# Design review of a minibinder against a DUF2787 domain-containing protein

The target was a DUF2787 domain-containing protein.

Target sequence: MTIQINTEGLSVPVSKSFVGLLTSSLMKNNAIIDGVDEPNQSDVTANVNSITFNFRSPDYSAENGGYYPVEINIERQGDTWQLCYITDFAYVGSGYFTELAKNTDFDFTHDEFQSVLGIDRLSEAAEFYLIWEANFLEYAVNFEVFELSITHHD

Starting binder: PPYDISDDDLRTALEDHGFPAEDIDDLVEAVEAFLDSTGPFARTDSEADAEAFVDAAIELLRSFLERR

Modelled complex:
């Protein structure tokens, strides 16, 4: 029932608190997902499943700024789940031509860090990740600035 | 920017990290652009944390420039 997200060997130090936010959010969300209430026979080969968490502040806009949206994706790998990416988005452009674009990206699948500086190996961002994660958790957990949306994919 | 570092302090930090003087003006701009892009996700509550964040940003910039 409870999913387990494997963080061993990740190139940046993803905390237990971060994983705990994802797993607790899934448990709360599962009460509204049909089929999750019905246990299967355990003889079926599991398909790879993907889950996306979208944290959005309703007050964030190009005009006023605010808390950047954050998207996190995990995918099933056998009996556990793997973290695939953590991405935040920010408005770019001016006037009528603003758009929400990928801004900071920690990509575990490709082992890449992307920012306005460019693309590098993910491990080079380990110190920045610690600061980024601490702020995200403060906003998500303590200040409760985000509305969460969870999407399942095949 | 989500923290307050002067251009002079940033130049000093870049020099302390070994960057050549002829590159400093462009490097200051690159680090400032990165720091500004982080928005609320780089706020810190102490000067020690702010210095650590600036150091992390400078080392990220070095890594990008060296391309491994």
């Amino acid at each position: 029932m409870t999913i387990q997200i494997n963080t061993e060997g990740l190139s940046v130090p993803v905390s237990k608190s971060f994983v705990g936010l994802l797993t607790s959010s899934l448990m709360k969300n599962n009460a509204i997902i049909d089929g999750v209430d019905e246990p299967n026979q355990s003889d079926v080969t599991a398909n790879v499943n993907s889950i996306t968490f979208n944290f959005r502040s309703p007050d964030y806009s190009a005009e006023n700024g605010g808390y950047y949206p954050v998207e996190i994706n995990i995918e099933r790998q056998g009996d556990t789940w793997q973290l695939c990416y953590i991405t935040d988005f920010a408005y770019v452009g001016s006037g009528y031509f603003t758009e929400l674009a990928k801004n900071t990206d920690f990509d575990f699948t490709h082992d890449e860090f992307q920012s306005v500086l460019g693309i590098d190996r993910l491990s080079e961002a380990a110190e920045f990740y610690l600061i980024w994660e601490a702020n995200f958790l403060e906003y998500a957990v303590n200040f409760e600035v985000f509305e969460l949306s969870i999407t399942h994919h095949d | 920017p989500p923290y307050d570092i002067s251009d002079d302090d940033l130049r000093t930090a870049l020099e302390d990290h070994g960057f050549p003087a002829e590159d400093i003006d462009d490097l200051v701009e690159a680090v400032e652009a990165f720091l500004d892009s982080t928005g609320p996700f780089a706020r810190t509550d102490s000067e020690a944390d702010a210095e650590a964040f600036v150091d992390a940003a400078i080392e990220l910039l070095r890594s990008f420039l060296e391309r491994r």

Every structure and outcome described here was predicted by computation, and none was measured in an experiment.

## Helix 2 and the adjoining loop

The first mutant put F34E and F53M into the starting binder, which served as the template until a better design replaced it. F34 had rested against target S115, V116, L117 and F128, and F53 against target F128 and I131. The mutant was predicted to bind far worse. It could not be placed reliably on the target. Burying a charge in a mostly nonpolar patch was a plausible cause, though F53M may have contributed.

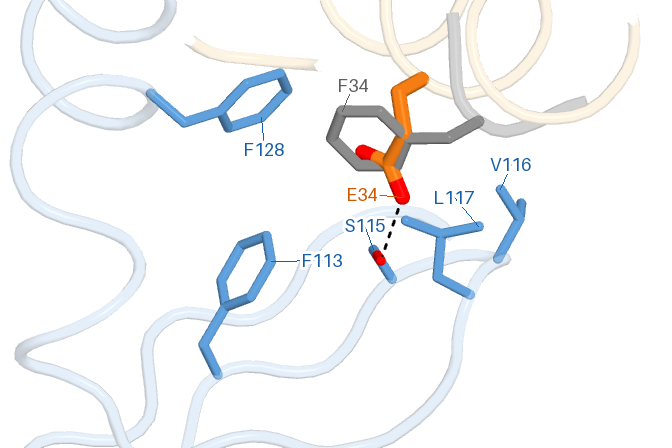
F34E beside target F113, S115, V116, L117 and F128, with the old side chain gray, the new one orange and target residues blue. The close-ups each come from a single predicted structure, whose polar contacts are dashed; some don't hold up in repeat predictions, and the text doesn't count them.

F41R replaced a loop phenylalanine that sat among target Y68, V70, D88, W132, F136 and Y139, with a backbone hydrogen bond to N135. Predicted binding strength was lower than for the template. The arginine kept only a contact with target N135 and a backbone bond to Y139, and binder R43 lost its bond to N135. The largely aromatic pocket apparently suited a ring better than a flexible cation, despite target D88.

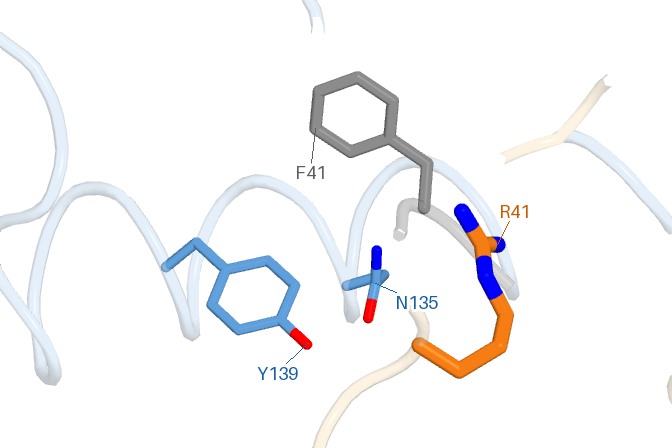
F41R with target N135 and Y139, the old binder laid onto the new pose.

F34N and P40E changed the phenylalanine by target L117 and F128 together with a proline lying against target Y67, Y68 and Y139. Of template and mutant, the better predicted binder was by far the template. No dependable binding position emerged. Both substitutions put polar groups where nonpolar ones had packed, so either could have been responsible.

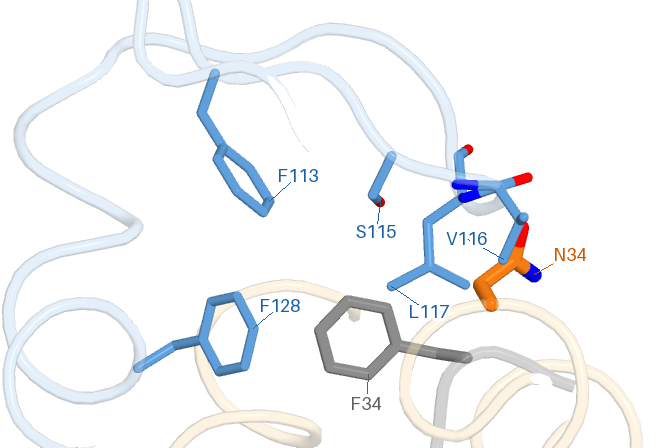
F34N with target F113, S115, V116, L117 and F128, the mutant laid onto the earlier design's pose.

D36P and G39Y altered two binder residues that only grazed target Y68. The modelled interface bound far worse, and its geometry was uncertain. Such faint contacts did not explain the loss. Proline may have disrupted helix 2, or the loop may have needed a backbone shape that glycine adopts easily.

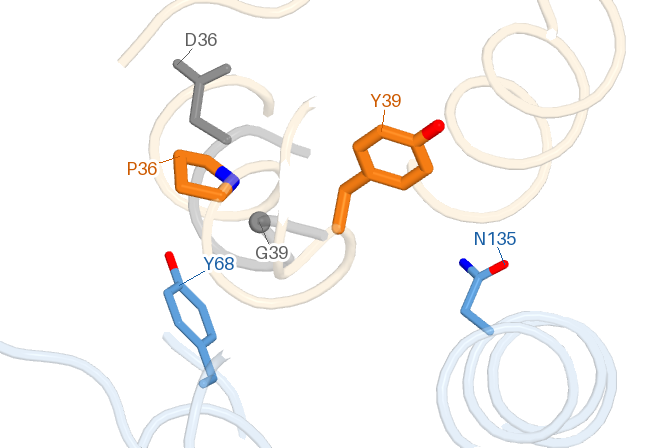
G39Y and D36P near target Y68 and N135.

A42Q lengthened a loop residue that had lightly brushed target I131 and N135. Computed binding strength fell below the template's. Q42 formed a backbone hydrogen bond to target Y139, but binder P40 lost its packing against Y139, and binder L60 traded target F128 for L117. The larger side chain may have shifted how the binder sat.

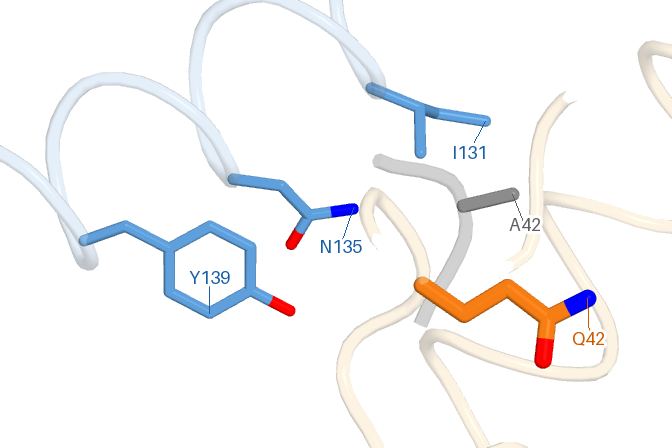
A42Q with target I131, N135 and Y139.

P40A removed the proline ring that touched target Y67, Y68 and Y139. Neither mutant nor template was clearly the better predicted binder, and proline stayed. Alanine lost target Y68 but kept the other contacts, including the backbone bond to Y139, suggesting that a small nonpolar residue was enough here.

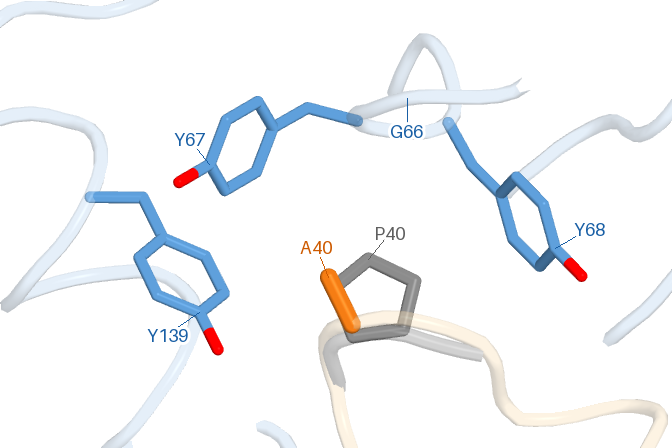
P40A with target G66, Y67, Y68 and Y139.

## Helix 3 and neighbouring contacts

L60I and F64Q were made together in helix 3. L60 had contacted target F113, E124, A125 and F128, while F64 lay over target L117 and G118. The mutant was predicted to bind better and became the template. I60 kept all its partners except E124. Q64 preserved the packing and added hydrogen bonds to target D120 and the backbone of I119. An amide probably suited this polar strand edge better than a ring, although neither substitution was tested alone.

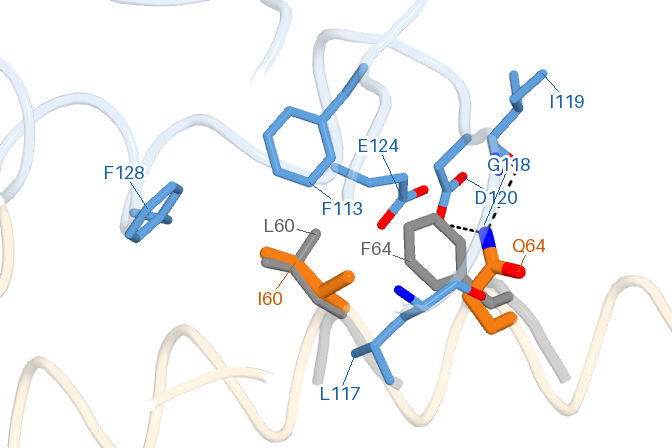
L60I and F64Q with target F113, L117, G118, I119, D120, E124 and F128.

The next mutant combined F34L, G39A and R67I. F34 now touched target F113 as well as S115, V116, L117 and F128. Binder G39 skimmed target Y68, and binder R67 only just reached target I119, D120 and R121. Expected binding strength was lower than for the template. L34 retained only target L117 and F128, A39 made no lasting contact, and I67 leaned on target D120. Reduced coverage at position 34 was one likely cost among the three changes.

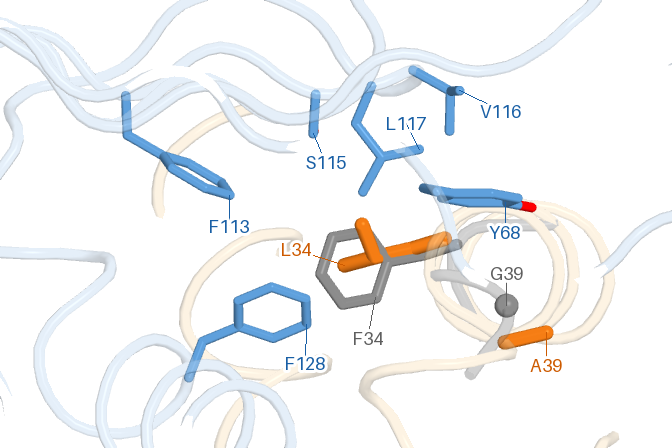
F34L and G39A with target Y68, F113, S115, V116, L117 and F128.

R43Y and Q64D changed a loop arginine with a backbone bond to target N135 and the glutamine bonded to target I119 and D120. The template was the better predicted binder by a wide margin. Y43 preserved the backbone bond, whereas D64 gave up target L117, G118 and I119 and had only a backbone bond to D120. A short acidic side chain beside target D120 was the likelier culprit.

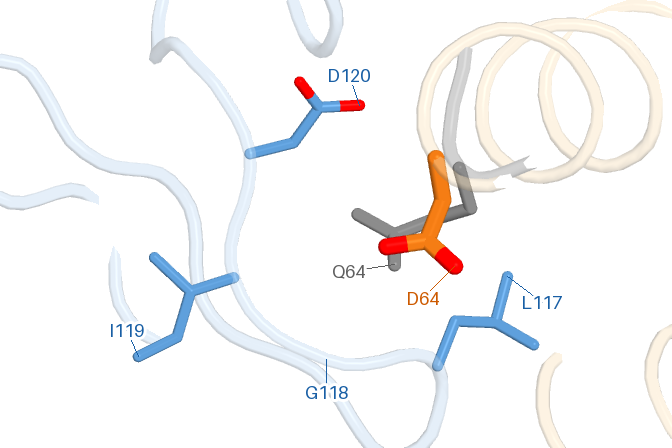
Q64D with target L117, G118, I119 and D120.

D55S, at a position with no persistent target contact, accompanied I60F, where isoleucine had fitted against target F113, A125 and F128. This interface was computed to bind far worse. S55 stayed clear of the target, F60 met target F113, L117 and D120, and binder A56 lost target F128. The ring was perhaps too bulky for the space beside A125 and F128.

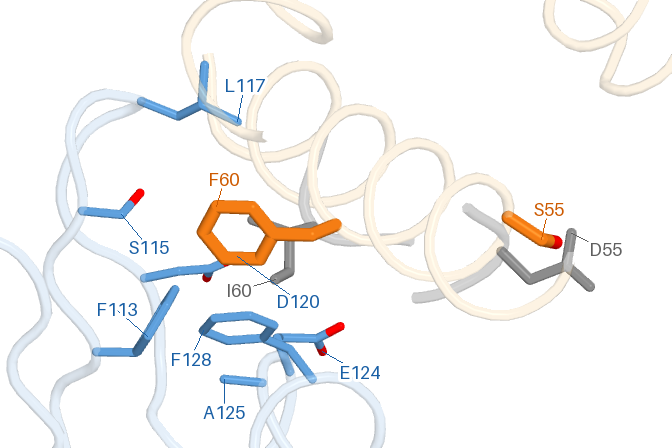
I60F and D55S with target F113, L117, D120, A125 and F128 among the residues drawn.

## Around the target's acidic patch and the binder loop

F34A, E59R and I60L came together. Binder F34 and I60 had both touched target F113 and F128, while binder E59 sat near the like charges of target E124 and E127. Predicted binding strength was far below the template's. R59 formed a salt bridge with target E127 and L60 recovered its original contacts, but A34 reached only target L117. Losing the ring at position 34 probably outweighed any benefit from the new charge pair.

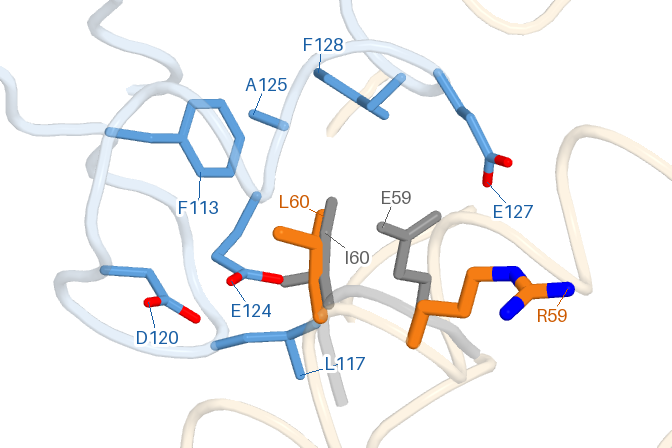
I60L and E59R with target F113, L117, D120, E124, A125, E127 and F128.

E59K alone reversed the charge facing target E124 and E127. Of the two designs, the mutant was the better predicted binder, and it became the template. K59 lay against both glutamates and formed a salt bridge with E127, while binder R67 gained contact with target D120. Turning repulsion into attraction was the likely reason, which suggested that a useful charge reversal had been masked in the preceding mutant.

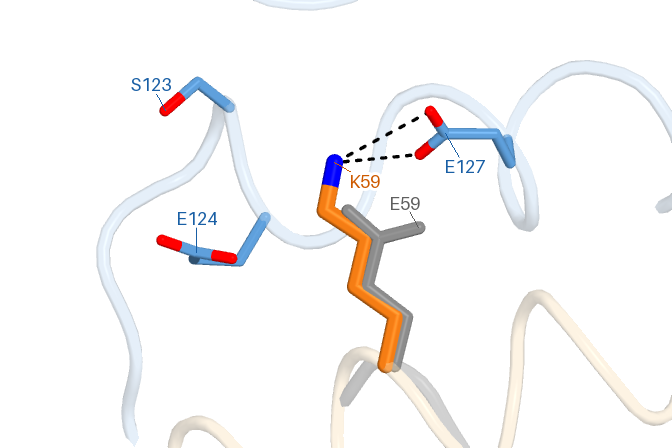
E59K with target S123, E124 and E127.

R43T and R67Y replaced two binder arginines. In this template, R43 had hydrogen bonds to target N135 and Y139, and R67 bonded to the backbone of target I119 while touching D120. The mutant was modelled as binding far worse. T43 scarcely reached its former partners, and the new tyrosine found no stable contact. Both sites may have benefited from a long, positively charged hydrogen-bond donor, but their shares of the loss could not be separated.

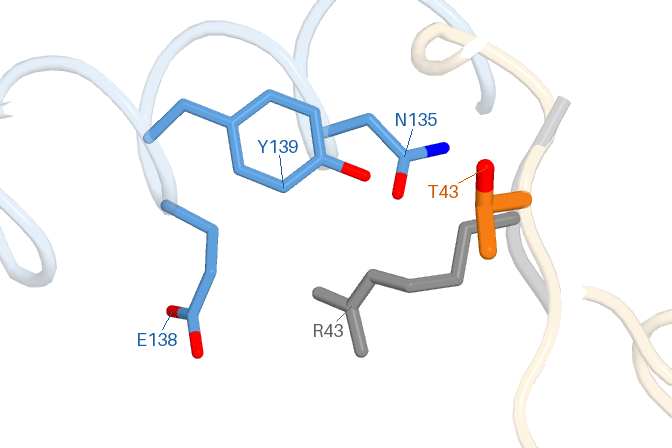
R43T with target N135, E138 and Y139.

D45M changed a loop residue with no regular target contact, and S63G removed a side chain that hydrogen-bonded to target D120 and touched E124. Computed binding strength was much lower than for the template. M45 remained unengaged, G63 hardly met target D120, and binder F41 lost target Y68, V70 and D88, although binder T44 gained a bond to Y139. The missing hydroxyl, glycine's tendency to loosen helices and a rearranged loop were all possible causes.

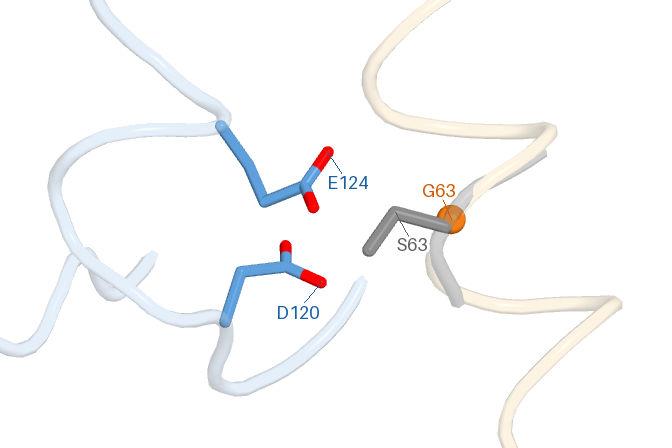
S63G with target D120 and E124.

## Along the faces of both helices

A30T, L35I and S37A all lay in helix 2. A30 had brushed target L117, L35 had no consistent partner on the target, and S37 touched target V116 and made backbone bonds to Y68 and N103. The better predicted binder was the mutant, which became the template. Contacts at all three positions were unchanged, and binder F34 lost target F113, so the contacts did not explain the gain. Alanine may have steadied the helix or better suited nonpolar V116.

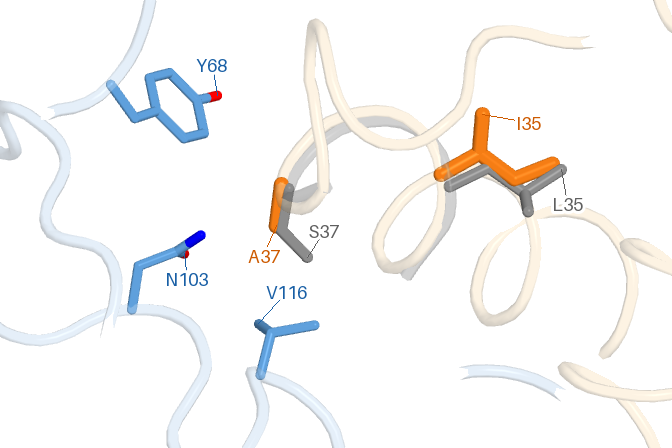
S37A and L35I with target Y68, N103 and V116.

F34L was next paired with A56Y. F34 had covered target S115, V116, L117 and F128, and A56 had touched target E127 and F128. The resulting interface was predicted to bind worse. L34 lost target S115. Y56 added target I131, but binder K59 lost E124 and binder I60 lost A125. Leucine probably covered its patch less fully, and tyrosine may have crowded helix 3.

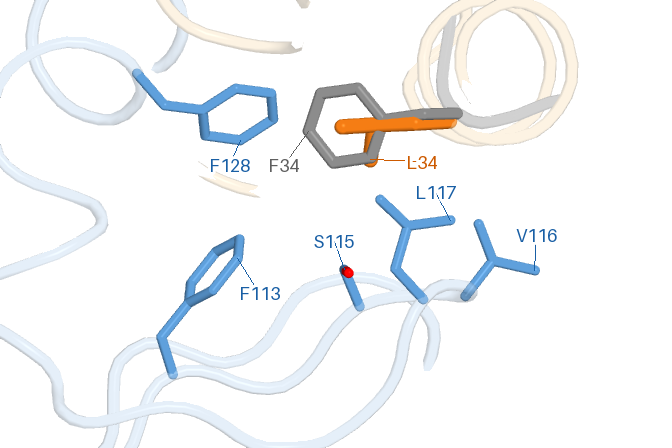
F34L with target F113, S115, V116, L117 and F128.

R67K exchanged the binder arginine that bonded to the backbone of target I119 and rested on D120. Predicted binding strength was about level with the template, so arginine was retained. Lysine kept the hydrogen bond and made a salt bridge with target D120, suggesting that either long cation could serve.

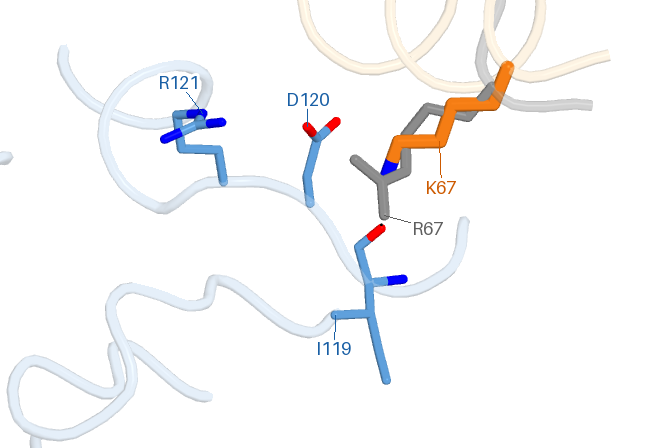
R67K with target I119, D120 and R121.

## The interface as a whole

The best design carried A30T, L35I, S37A, E59K, L60I and F64Q. It was predicted to bind far better than the starting binder, and its interface was modelled with confidence.

Final binder: PPYDISDDDLRTALEDHGFPAEDIDDLVETVEAFIDATGPFARTDSEADAEAFVDAAIKILRSQLERR

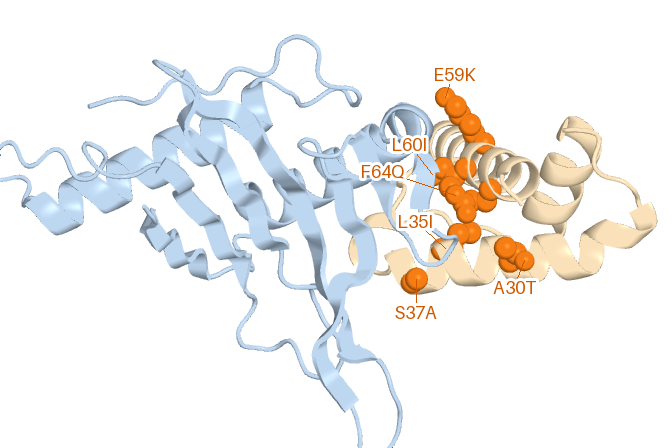
The whole final complex, with the target pale blue, the binder pale orange and side chains that differ from the start as orange spheres.

The predictions favored a nonpolar core built on binder F34, against target V116, L117 and F128, and binder F41, in the pocket lined by target Y68, W132, F136 and Y139. Every mutant that replaced either ring fared worse, although F34 was never changed alone. Binder F53, a small A56 and an aliphatic residue at position 60 completed the packing around target F128. Binder positions 37, 40, 41 and 43 supplied backbone hydrogen bonds, and alanine was sufficient at 37 and 40.

Along the target's acidic edge, the predictions favored lysine at binder position 59 facing E124 and E127, and neutral hydrogen-bonding side chains, serine at 63 and glutamine at 64, facing D120. Arginine or lysine suited position 67. They argued against acid at 59, arginine at 41 and glutamine at 42. On the less direct evidence of combined substitutions, they also disfavored smaller or polar residues at 34, acid at 64, aromatic bulk at 56 or 60, proline or glycine within the contacting helices, and replacement of the loop's G39 or R43.